The target is Integrator complex subunit 15 (IntS15) from Drosophila melanogaster.

Target sequence: MSMSIDSNKLLLRKGDMKLDNYPTCAVEALTRLETLIASRNKQNMVMQIISEFIFLERTPKDGDVRKSQALPISQMNLFQEFQLIIALIEYFSRPGRDATRNAIFLSLFGSHLTPQRSKLLSRLISTAVSGSVAPLLSSAGTWMQQVGCKTPLSLEVAQNIVSDFISYSRKTPEQLKQLPMVGPHFAANFMVAVADLYLNEQRSPTLNPPPDALLDTITEWMMENPTLCQASQQPLVLPAGAIAMPFTTPLAGLLRWVVLAPLVSNRSAYSNLHLSLLRALQQLVSSGESTALPSQDLMQIVKSLQSYCARLAESKTDPQADAAYQKCMERFAQAVQIALSSNCITNQIQLLCLLESLPPHKLMKIVIEAHKK

Starting nanobody, numbered sequentially along the chain: EVQLVESGGGLVQAGGSLRLFCAASGFTFSDYAMAWLRQAPGKRREWVALISEGGYTYYADSVKDRFTISRDNAKNTVSLQMNSLKPEDTAIYFCAKDFMDYFRALDSWGQGTQVTVSS

A model of the two together, with the target as the first chain:
């Protein structure tokens, strides 16, 4: 066996890092990664340092390998997991937005994680919310945009925040209430993710409303923070040459909640959320943002209403006489009217054709006729 | 609603012993690790002891071999036996659910239980 194959890797690890001094070896590894992360030639070394010294993983031996793949095996105990969370909080709490630290966050928690790394990510973010750790939440916001707000990992993080801060209390903790002020980019991306979890037939065969406390929290966020839906529009802080993924606003997903809510709920909070969404939409339209309500997202709302109307037909109920359907359509028409009046919907002819396929509603008919000419 | 209520603190001479208790409610106690933290006047909150769901224990170096954390899942309690107490152990002691509470602001915690070790 040749020792020269690993000489550069060995120099970085053996001279300066010691596995039996945890979490010190993880902290030293993070510092070493700062010099390596910008180089595409060093990505295999970066990932090996992360696996070996930060997450304490080993490469499976031939006898350990499952039939279809070889995954790293975590050797962390509960205390080392605790020590790592503390060390990462401290590392990512350093002042200033730092492209290198954002790149390290993405290397630690990319889109394909072991179950152990996914668990640690969720615990890290929930801990940062509990501690109001603004610099870490800024890095988490960048991370969520780069990996995608609706990916399984992002949805898992969002679900864990709901579990940790909503499921255990009748009142939302102050730290979650303050999230739009402490980490506005992360709060906006969290809203994209959590909006996808509820009142969404693509995620569940039934229209499951959000928990009452979550609805109330999101509604208060939107009422008190009128520019929150724009928080993802800030330029990402990434290394030179990195490709920034496009931002997503939470408007379309939250609009789906307020439009479909009459089918499953009579909570008055949805009326307040709807007003806040119309105001936020108007602000984004005034700023010239043409992607505030992508037509694909609006067509998903139409499909859900079509499905509901098909069920009404099976029970021989006239949709035009159905109070829930009429309220859905009134809320939907109000949002579509604002978006169409400002020419901020791509493919609007396709959307208008789909809207005409729904059972008639007085305001929606007026909106369609005004824009078909 | 999660509630954690600490008790058992007091004034004791150096070399003495105290036992702290924490009563927990509002969650499935046996599913979570529990911890003891402390904060001395003018100092940052520090971690003292951790006990896992399965009963494995971990201690800060400053208290190792003097303190013992234990849990009773039937009574939803965690306790901290403190032996050979030193003046530097003087602090307000708090119990915590899981390590998530480590970074919570102390004004969101209960009153804790005061331990004072006199020389």
């Amino acid at each position: 066996m040749s020792m020269s194959i690993d000489s550069n890797k060995l120099l970085l690890r053996k001279g300066d890092m010691k596995l039996d001094n945890y979490p010190t070896c993880a902290v030293e590894a993070l510092t070493r990664l700062e010099t390596l992360i910008a180089s595409r030639n060093k990505q295999n070394m970066v990932m090996q340092i992360i696996s070996e010294f930060i997450f304490l993983e080993r490469t499976p031996k031939d006898g350990d390998v499952r039939k279809s793949q070889a995954l790293p095996i975590s050797q962390m105990n509960l205390f080392q997991e605790f020590q790592l969370i503390i060390a990462l909080i401290e590392y990512f709490s350093r002042p200033g937005r730092d492209a290198t630290r954002n790149a390290i966050f993405l290397s630690l928690f990319g889109s394909h994680l072991t179950p152990q790394r996914s668990k640690l990510l969720s615990r890290l973010i929930s801990t940062a919310v509990s501690g109001s750790v603004a610099p870490l939440l800024s890095s988490a916001g960048t991370w969520m945009q780069q990996v995608g707000c609706k990916t399984p990992l992002s949805l898992e993080v969002a679900q864990n925040i709901v579990s940790d801060f909503i499921s255990y209390s009748r009142k939302t903790p102050e730290q979650l209430k303050q999230l739009p002020m402490v980490g506005p980019h992360f709060a906006a991306n969290f809203m994209v993710a959590v909006a996808d979890l509820y009142l969404n037939e693509q995620r569940s065969p039934t229209l499951n409303p959000p928990p009452d406390a979550l609805l109330d929290t999101i509604t208060e966020w939107m009422m008190e923070n009128p520019t929150l839906c724009q928080a993802s529009q800030q330029p990402l802080v990434l290394p030179a040459g990195a490709i920034a993924m496009p931002f997503t606003t939470p408007l379309a997903g939250l609009l789906r909640w307020v439009v479909l809510a009459p089918l499953v709920s009579n909570r008055s909070a949805y009326s307040n959320l709807h007003l806040s969404l119309l105001r936020a939409l108007q602000q984004l339209v005034s700023s010239g943002e043409s992607t505030a309500l992508p037509s694909q997202d609006l067509m998903q709302i139409v499909k859900s209403l079509q499905s509901y109307c098909a069920r009404l037909a099976e029970s021989k109920t006239d949709p035009q006489a159905d109070a829930a359907y009429q309220k859905c359509m009134e809320r939907f028409a109000q949002a579509v009217q604002i978006a169409l009046s400002s020419n901020c919907i791509t493919n609007q002819i396709q959307l208008l054709c789909l809207l005409e396929s729904l059972p008639p509603h007085k305001l929606m008919k007026i909106v369609i006729e005004a824009h078909k000419k | 609603e999660v509630q954690l209520v600490e008790s058992g603190g007091g004034l004791v001479q150096a070399g003495g012993s105290l036992r702290l208790f924490c009563a927990a409610s509002g969650f499935t106690f046996s599913d979570y690790a529990m911890a003891w933290l402390r904060q001395a006047p003018g100092k940052r909150r520090e971690w003292v002891a951790l006990i896992s769901e399965g009963g494995y224990t971990y201690y800060a170096d400053s208290v190792k071999d003097r303190f013992t954390i234990s849990r009773d899942n039937a009574k939803n309690t965690v306790s901290l036996q403190m032996n050979s107490l030193k003046p530097e152990d003087t602090a307000i002691y708090f119990c915590a659910k899981d390590f998530m509470d480590y970074f919570r602001a102390l004004d969101s915690w209960g009153q804790g239980t005061q331990v004072t070790v006199s020389s």

Every structure and binding effect here is computed rather than measured.

The starting nanobody has no reliable placement on IntS15, so its contacts are unknown. What does a larger hydrophobic side chain in CDR3, A105->L, do?

Result: The prediction is equally poor. No definite binding mode emerges, and the start remains the working design.

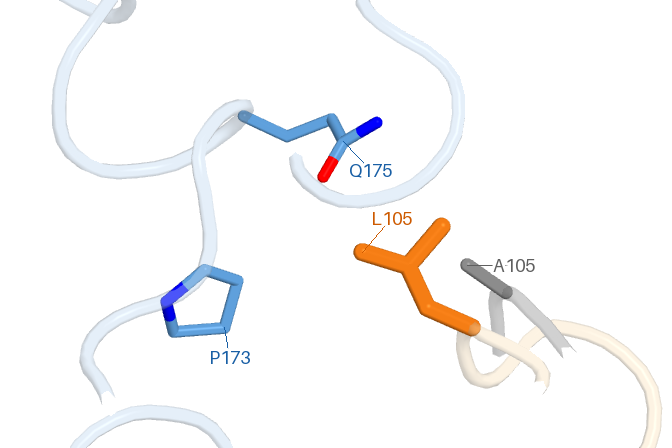
A105->L near target P173 and Q175, old binder overlaid on the new pose, with the old side chain gray, the new orange and target residues blue. Each close-up shows one of several predicted models, with close polar atoms joined by dashes; a bond that most other predictions lack is treated as absent in the text.

What about F99->Q, which trades a CDR3 ring with no known partner for a polar amide?

Result: There is no predicted gain or loss, and the placement stays uncertain.

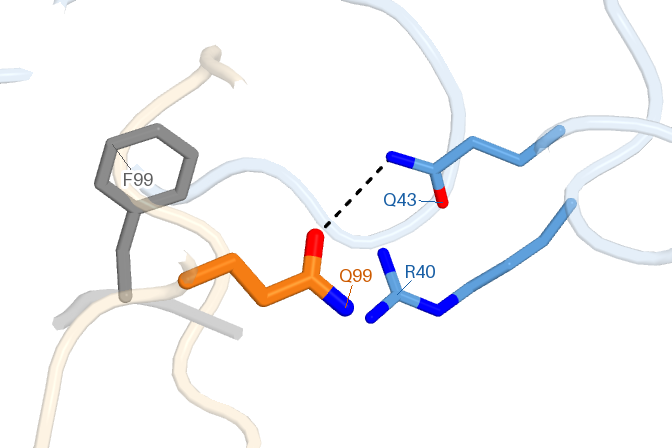
F99->Q near target R40 and Q43, old binder overlaid on the new pose.

How does E53->S + F99->Y fare, removing a CDR2 charge and adding a hydroxyl to that ring?

Result: The calculation rates this candidate as poorly as the start, again without trustworthy contacts.

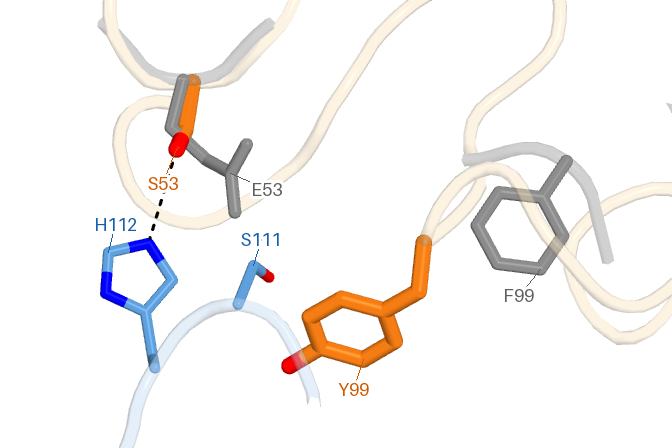
E53->S + F99->Y near target S111 and H112, old binder overlaid on the new pose.

What happens when the start receives F99->Y + A105->L?

Result: Predicted affinity rises sharply, and this becomes the working design. Binder Y99 nestles among target L78, E81, F82, I85 and R123, hydrogen bonding to E81 and R123, while binder L105 rests against target Q175. Tyrosine plausibly suits this mixed site by offering both a ring and a polar tip. Neither mutation helped in its earlier setting, so the credit goes to the pair.

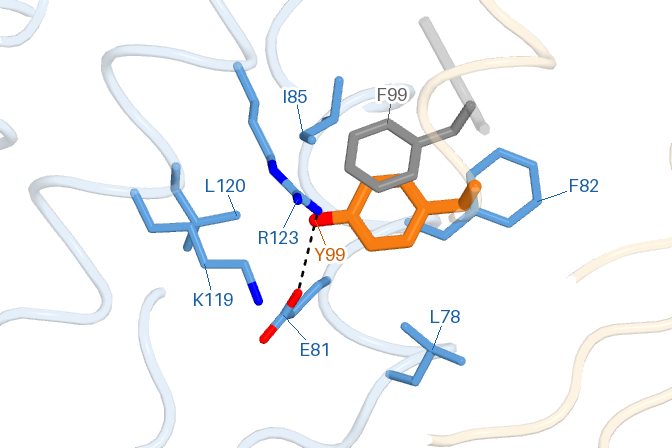
F99->Y with target L78, E81, F82, I85 and R123.

With binder Y99 in that pocket, what follows from the aliphatic substitution Y99->I?

Result: The mutation is predicted to be damaging. The nanobody shifts, I99 reaches only target L78 and F82, and binder D98 loses its salt bridge to target R123. Binder M100 picks up some of the packing, but apparently cannot replace tyrosine's hydrogen bonds.

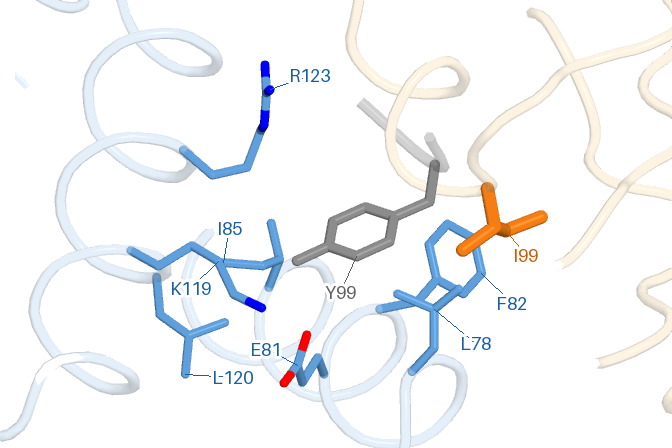
Y99->I with target L78, E81, F82, I85 and R123.

Binder Y56 in CDR2 and D61 in the framework lack stable contacts, while L105 meets target Q175. How does Y56->S + D61->K + L105->F compare?

Result: It is probably disfavored by the calculation. F105 contacts target S130 and Q175, but binder Y99 loses target I85, perhaps a sign that the pocket is disturbed.

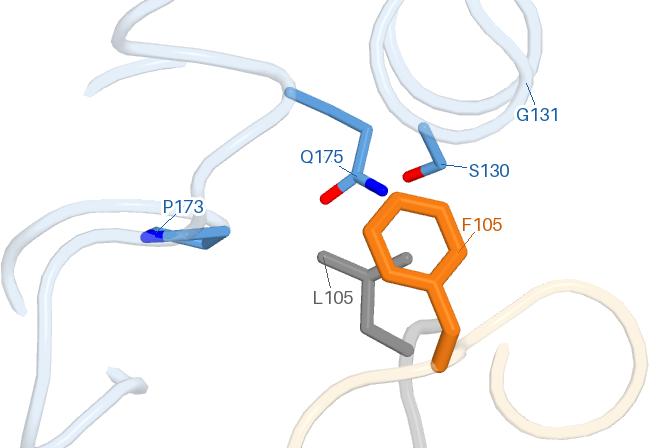
L105->F with target S130, G131, P173 and Q175.

In CDR2, S52 grazes target L78, and Y58 lies against target N77 and F79. What does S52->I + Y58->E do?

Result: Predicted affinity falls steeply, and the nanobody can no longer be placed reliably. Glutamate may sacrifice aromatic packing, or isoleucine may crowd target L78.

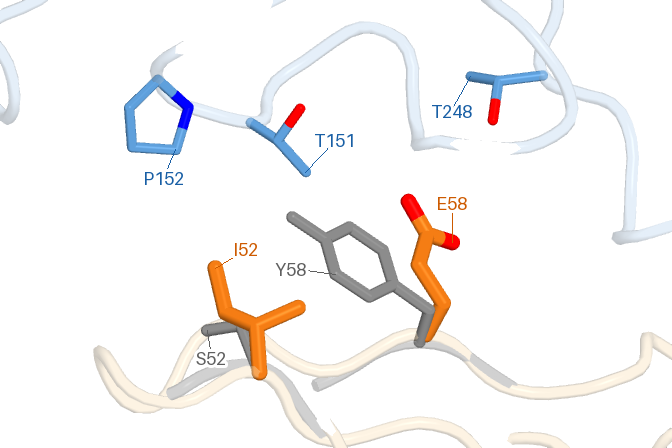
S52->I + Y58->E near target T151, P152 and T248, old binder overlaid on the new pose.

In CDR3, Y102 touches target F82 and L105 touches target Q175, while framework D61 has no steady partner. What comes of D61->K + Y102->H + L105->K?

Result: This is probably a predicted loss. The binder shifts, with H102 still on target F82 and K105 only brushing target S130 and Q175. The more polar side chains may pack less well.

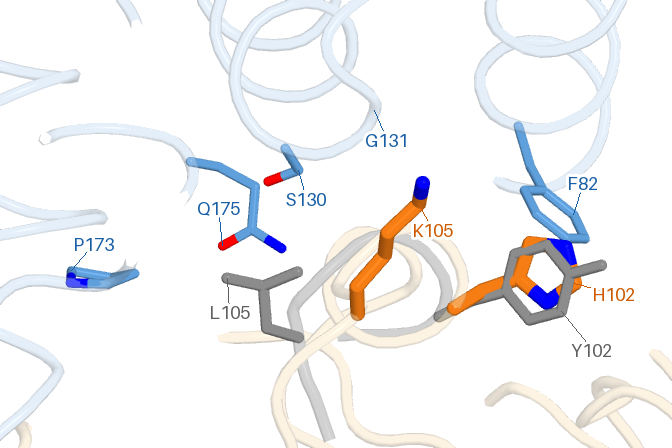
Y102->H + L105->K with target F82, S130, G131, P173 and Q175.

How about D31->S + L105->A, which neutralizes a CDR1 residue without lasting contacts and trims the side chain on target Q175?

Result: The pair is predicted to be advantageous and is carried forward. A105 only skims target Q175 and S31 has no stable partner, but binder R104 gains a hydrogen bond to the backbone of target D164. CDR3 may settle differently, and leucine at 105 is evidently dispensable in this setting.

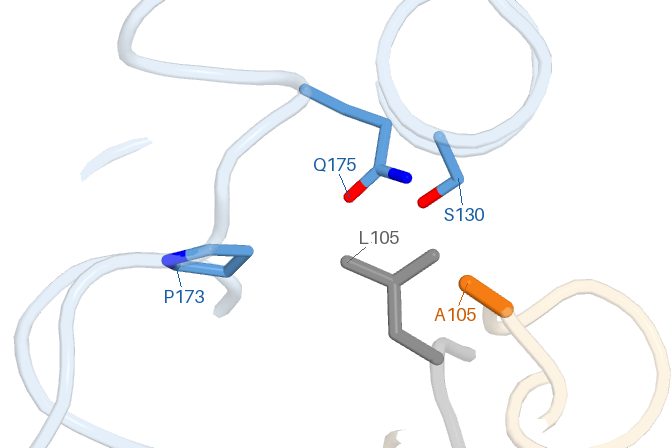
L105->A with target S130, P173 and Q175.

Binder D98 forms a salt bridge with target R123, whereas binder E53 and L106 make no consistent contact. What is the effect of E53->S + D98->S + L106->F?

Result: The calculation strongly disfavors it. The nanobody docks differently, with S53 on target H112, S98 grazing target Q43, and F106 against target G241 and I243. Losing the salt bridge is a plausible cause, though it is not tested alone.

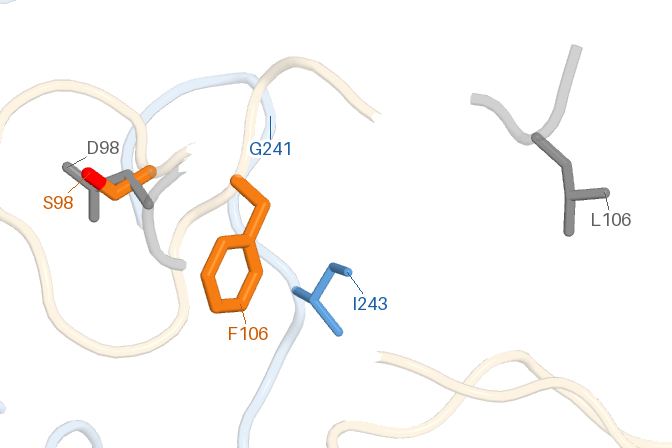
D98->S + L106->F with target G241 and I243, old binder overlaid on the new pose.

Y32 in CDR1 has no steady contact, and binder A105 just reaches target Q175. How does Y32->N + A105->W fare?

Result: It is predicted to be tolerated, with about no change, so the working design stays. W105 lies against target S130, G131 and Q175 and hydrogen bonds to the S130 backbone. Packing grows elsewhere too, but binder R104 loses its bond to the target D164 backbone, which may offset the gains.

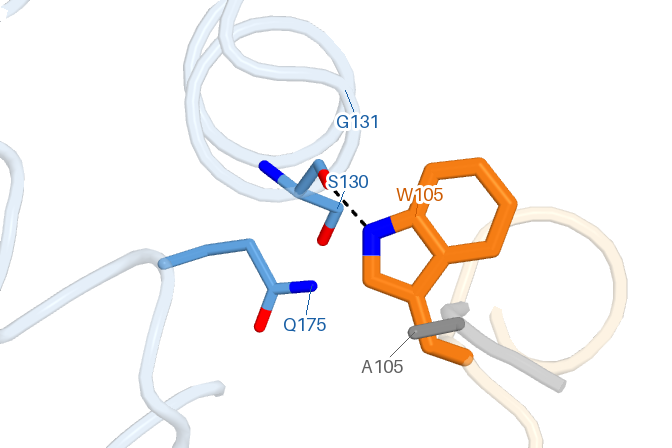
A105->W with target S130, G131 and Q175.

L50 in CDR2 sits against target L78, and M100 in CDR3 against target R123. What does L50->I + M100->R bring?

Result: A large predicted loss follows, leaving no dependable binding mode. The new arginine may be repelled by target R123, and isoleucine's branching may fit poorly beside target L78.

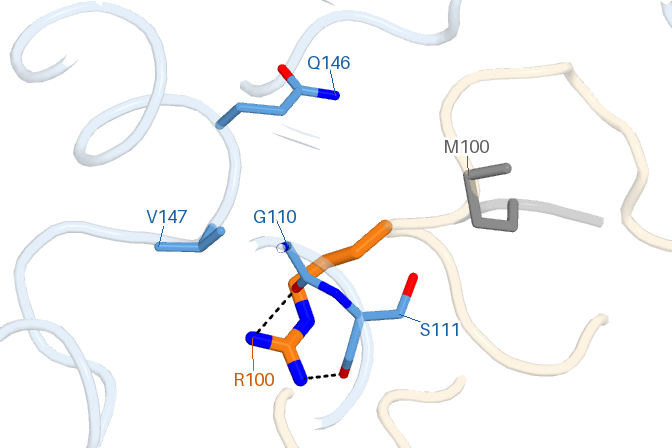
M100->R near target G110, S111, Q146 and V147, old binder overlaid on the new pose.

With binder Y56 and D61 still lacking stable partners and A105 brushing target Q175, what does Y56->S + D61->K + A105->Y do?

Result: Predicted affinity probably falls. The binder shifts and Y105 finds no lasting contact. Despite some new packing, binder Y99 loses its packing on target E81, binder F103 leaves target I85, and binder R104 loses its backbone bond to target D164. Those losses may explain the decline.

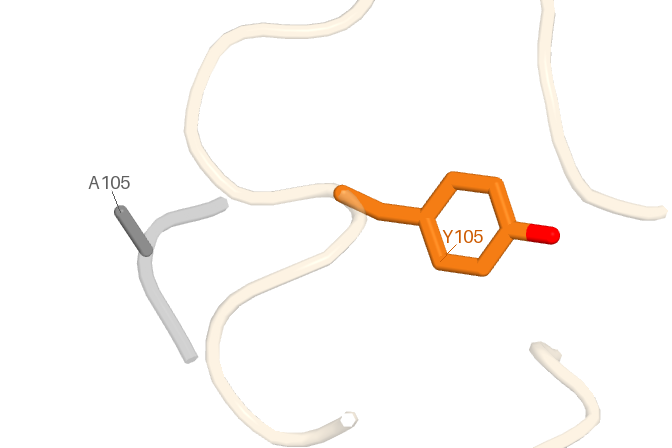
A105->Y, old binder overlaid on the new pose, with no target residue close enough to draw.

What about Y32->N + Y56->H + A105->W, replacing two tyrosines without steady contacts and the alanine beside target Q175?

Result: A slight predicted gain makes this the working design. W105 now rests on target P173 and Q175 and hydrogen bonds to Q175. Only Y56->H separates this from the earlier tryptophan candidate, yet H56, like N32, has no stable partner, so its contacts do not explain the difference.

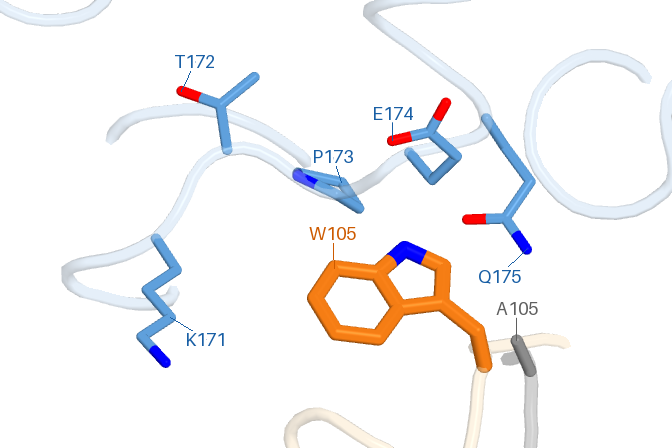
A105->W with target K171, T172, P173, E174 and Q175.

That candidate is the best overall, carrying D31->S + Y32->N + Y56->H + F99->Y + A105->W. It shows a large predicted gain over the start and a confidently modelled interface.

Final sequence: EVQLVESGGGLVQAGGSLRLFCAASGFTFSSNAMAWLRQAPGKRREWVALISEGGHTYYADSVKDRFTISRDNAKNTVSLQMNSLKPEDTAIYFCAKDYMDYFRWLDSWGQGTQVTVSS

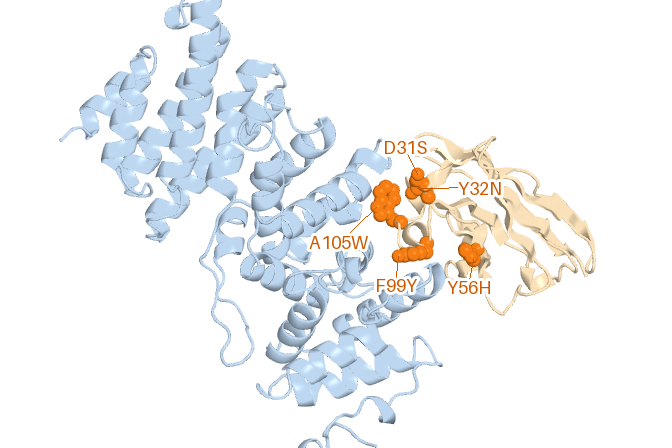
The final complex, with IntS15 pale blue, the nanobody pale orange and side chains that differ from the start as orange spheres.

The predictions favor a binder that covers the target's hydrophobic helical patch of L78, F79, F82, I85 and I86 and satisfies the charges beside it. CDR3 carries most of the interface. It calls for tyrosine at 99 to pack and hydrogen bond with target E81 and R123, acidic D98 and uncharged M100 beside target R123, and aromatic Y102 and F103 on target F82. Binder R104 pairs with target D164, and binder D101 hydrogen bonds to target Y168. Outside CDR3, binder W47, L50 and Y58 supply hydrophobic surface around target F79.

Binder position 105 depends on context: alanine, leucine and tryptophan all appear in favored candidates, so size alone is no guide. The calculations argue against isoleucine at 99. They also suggest avoiding removal of the acid at 98, a positive charge at 100, a negative one at 58 and, less certainly, lysine at 61, although each of these was tried only alongside other mutations.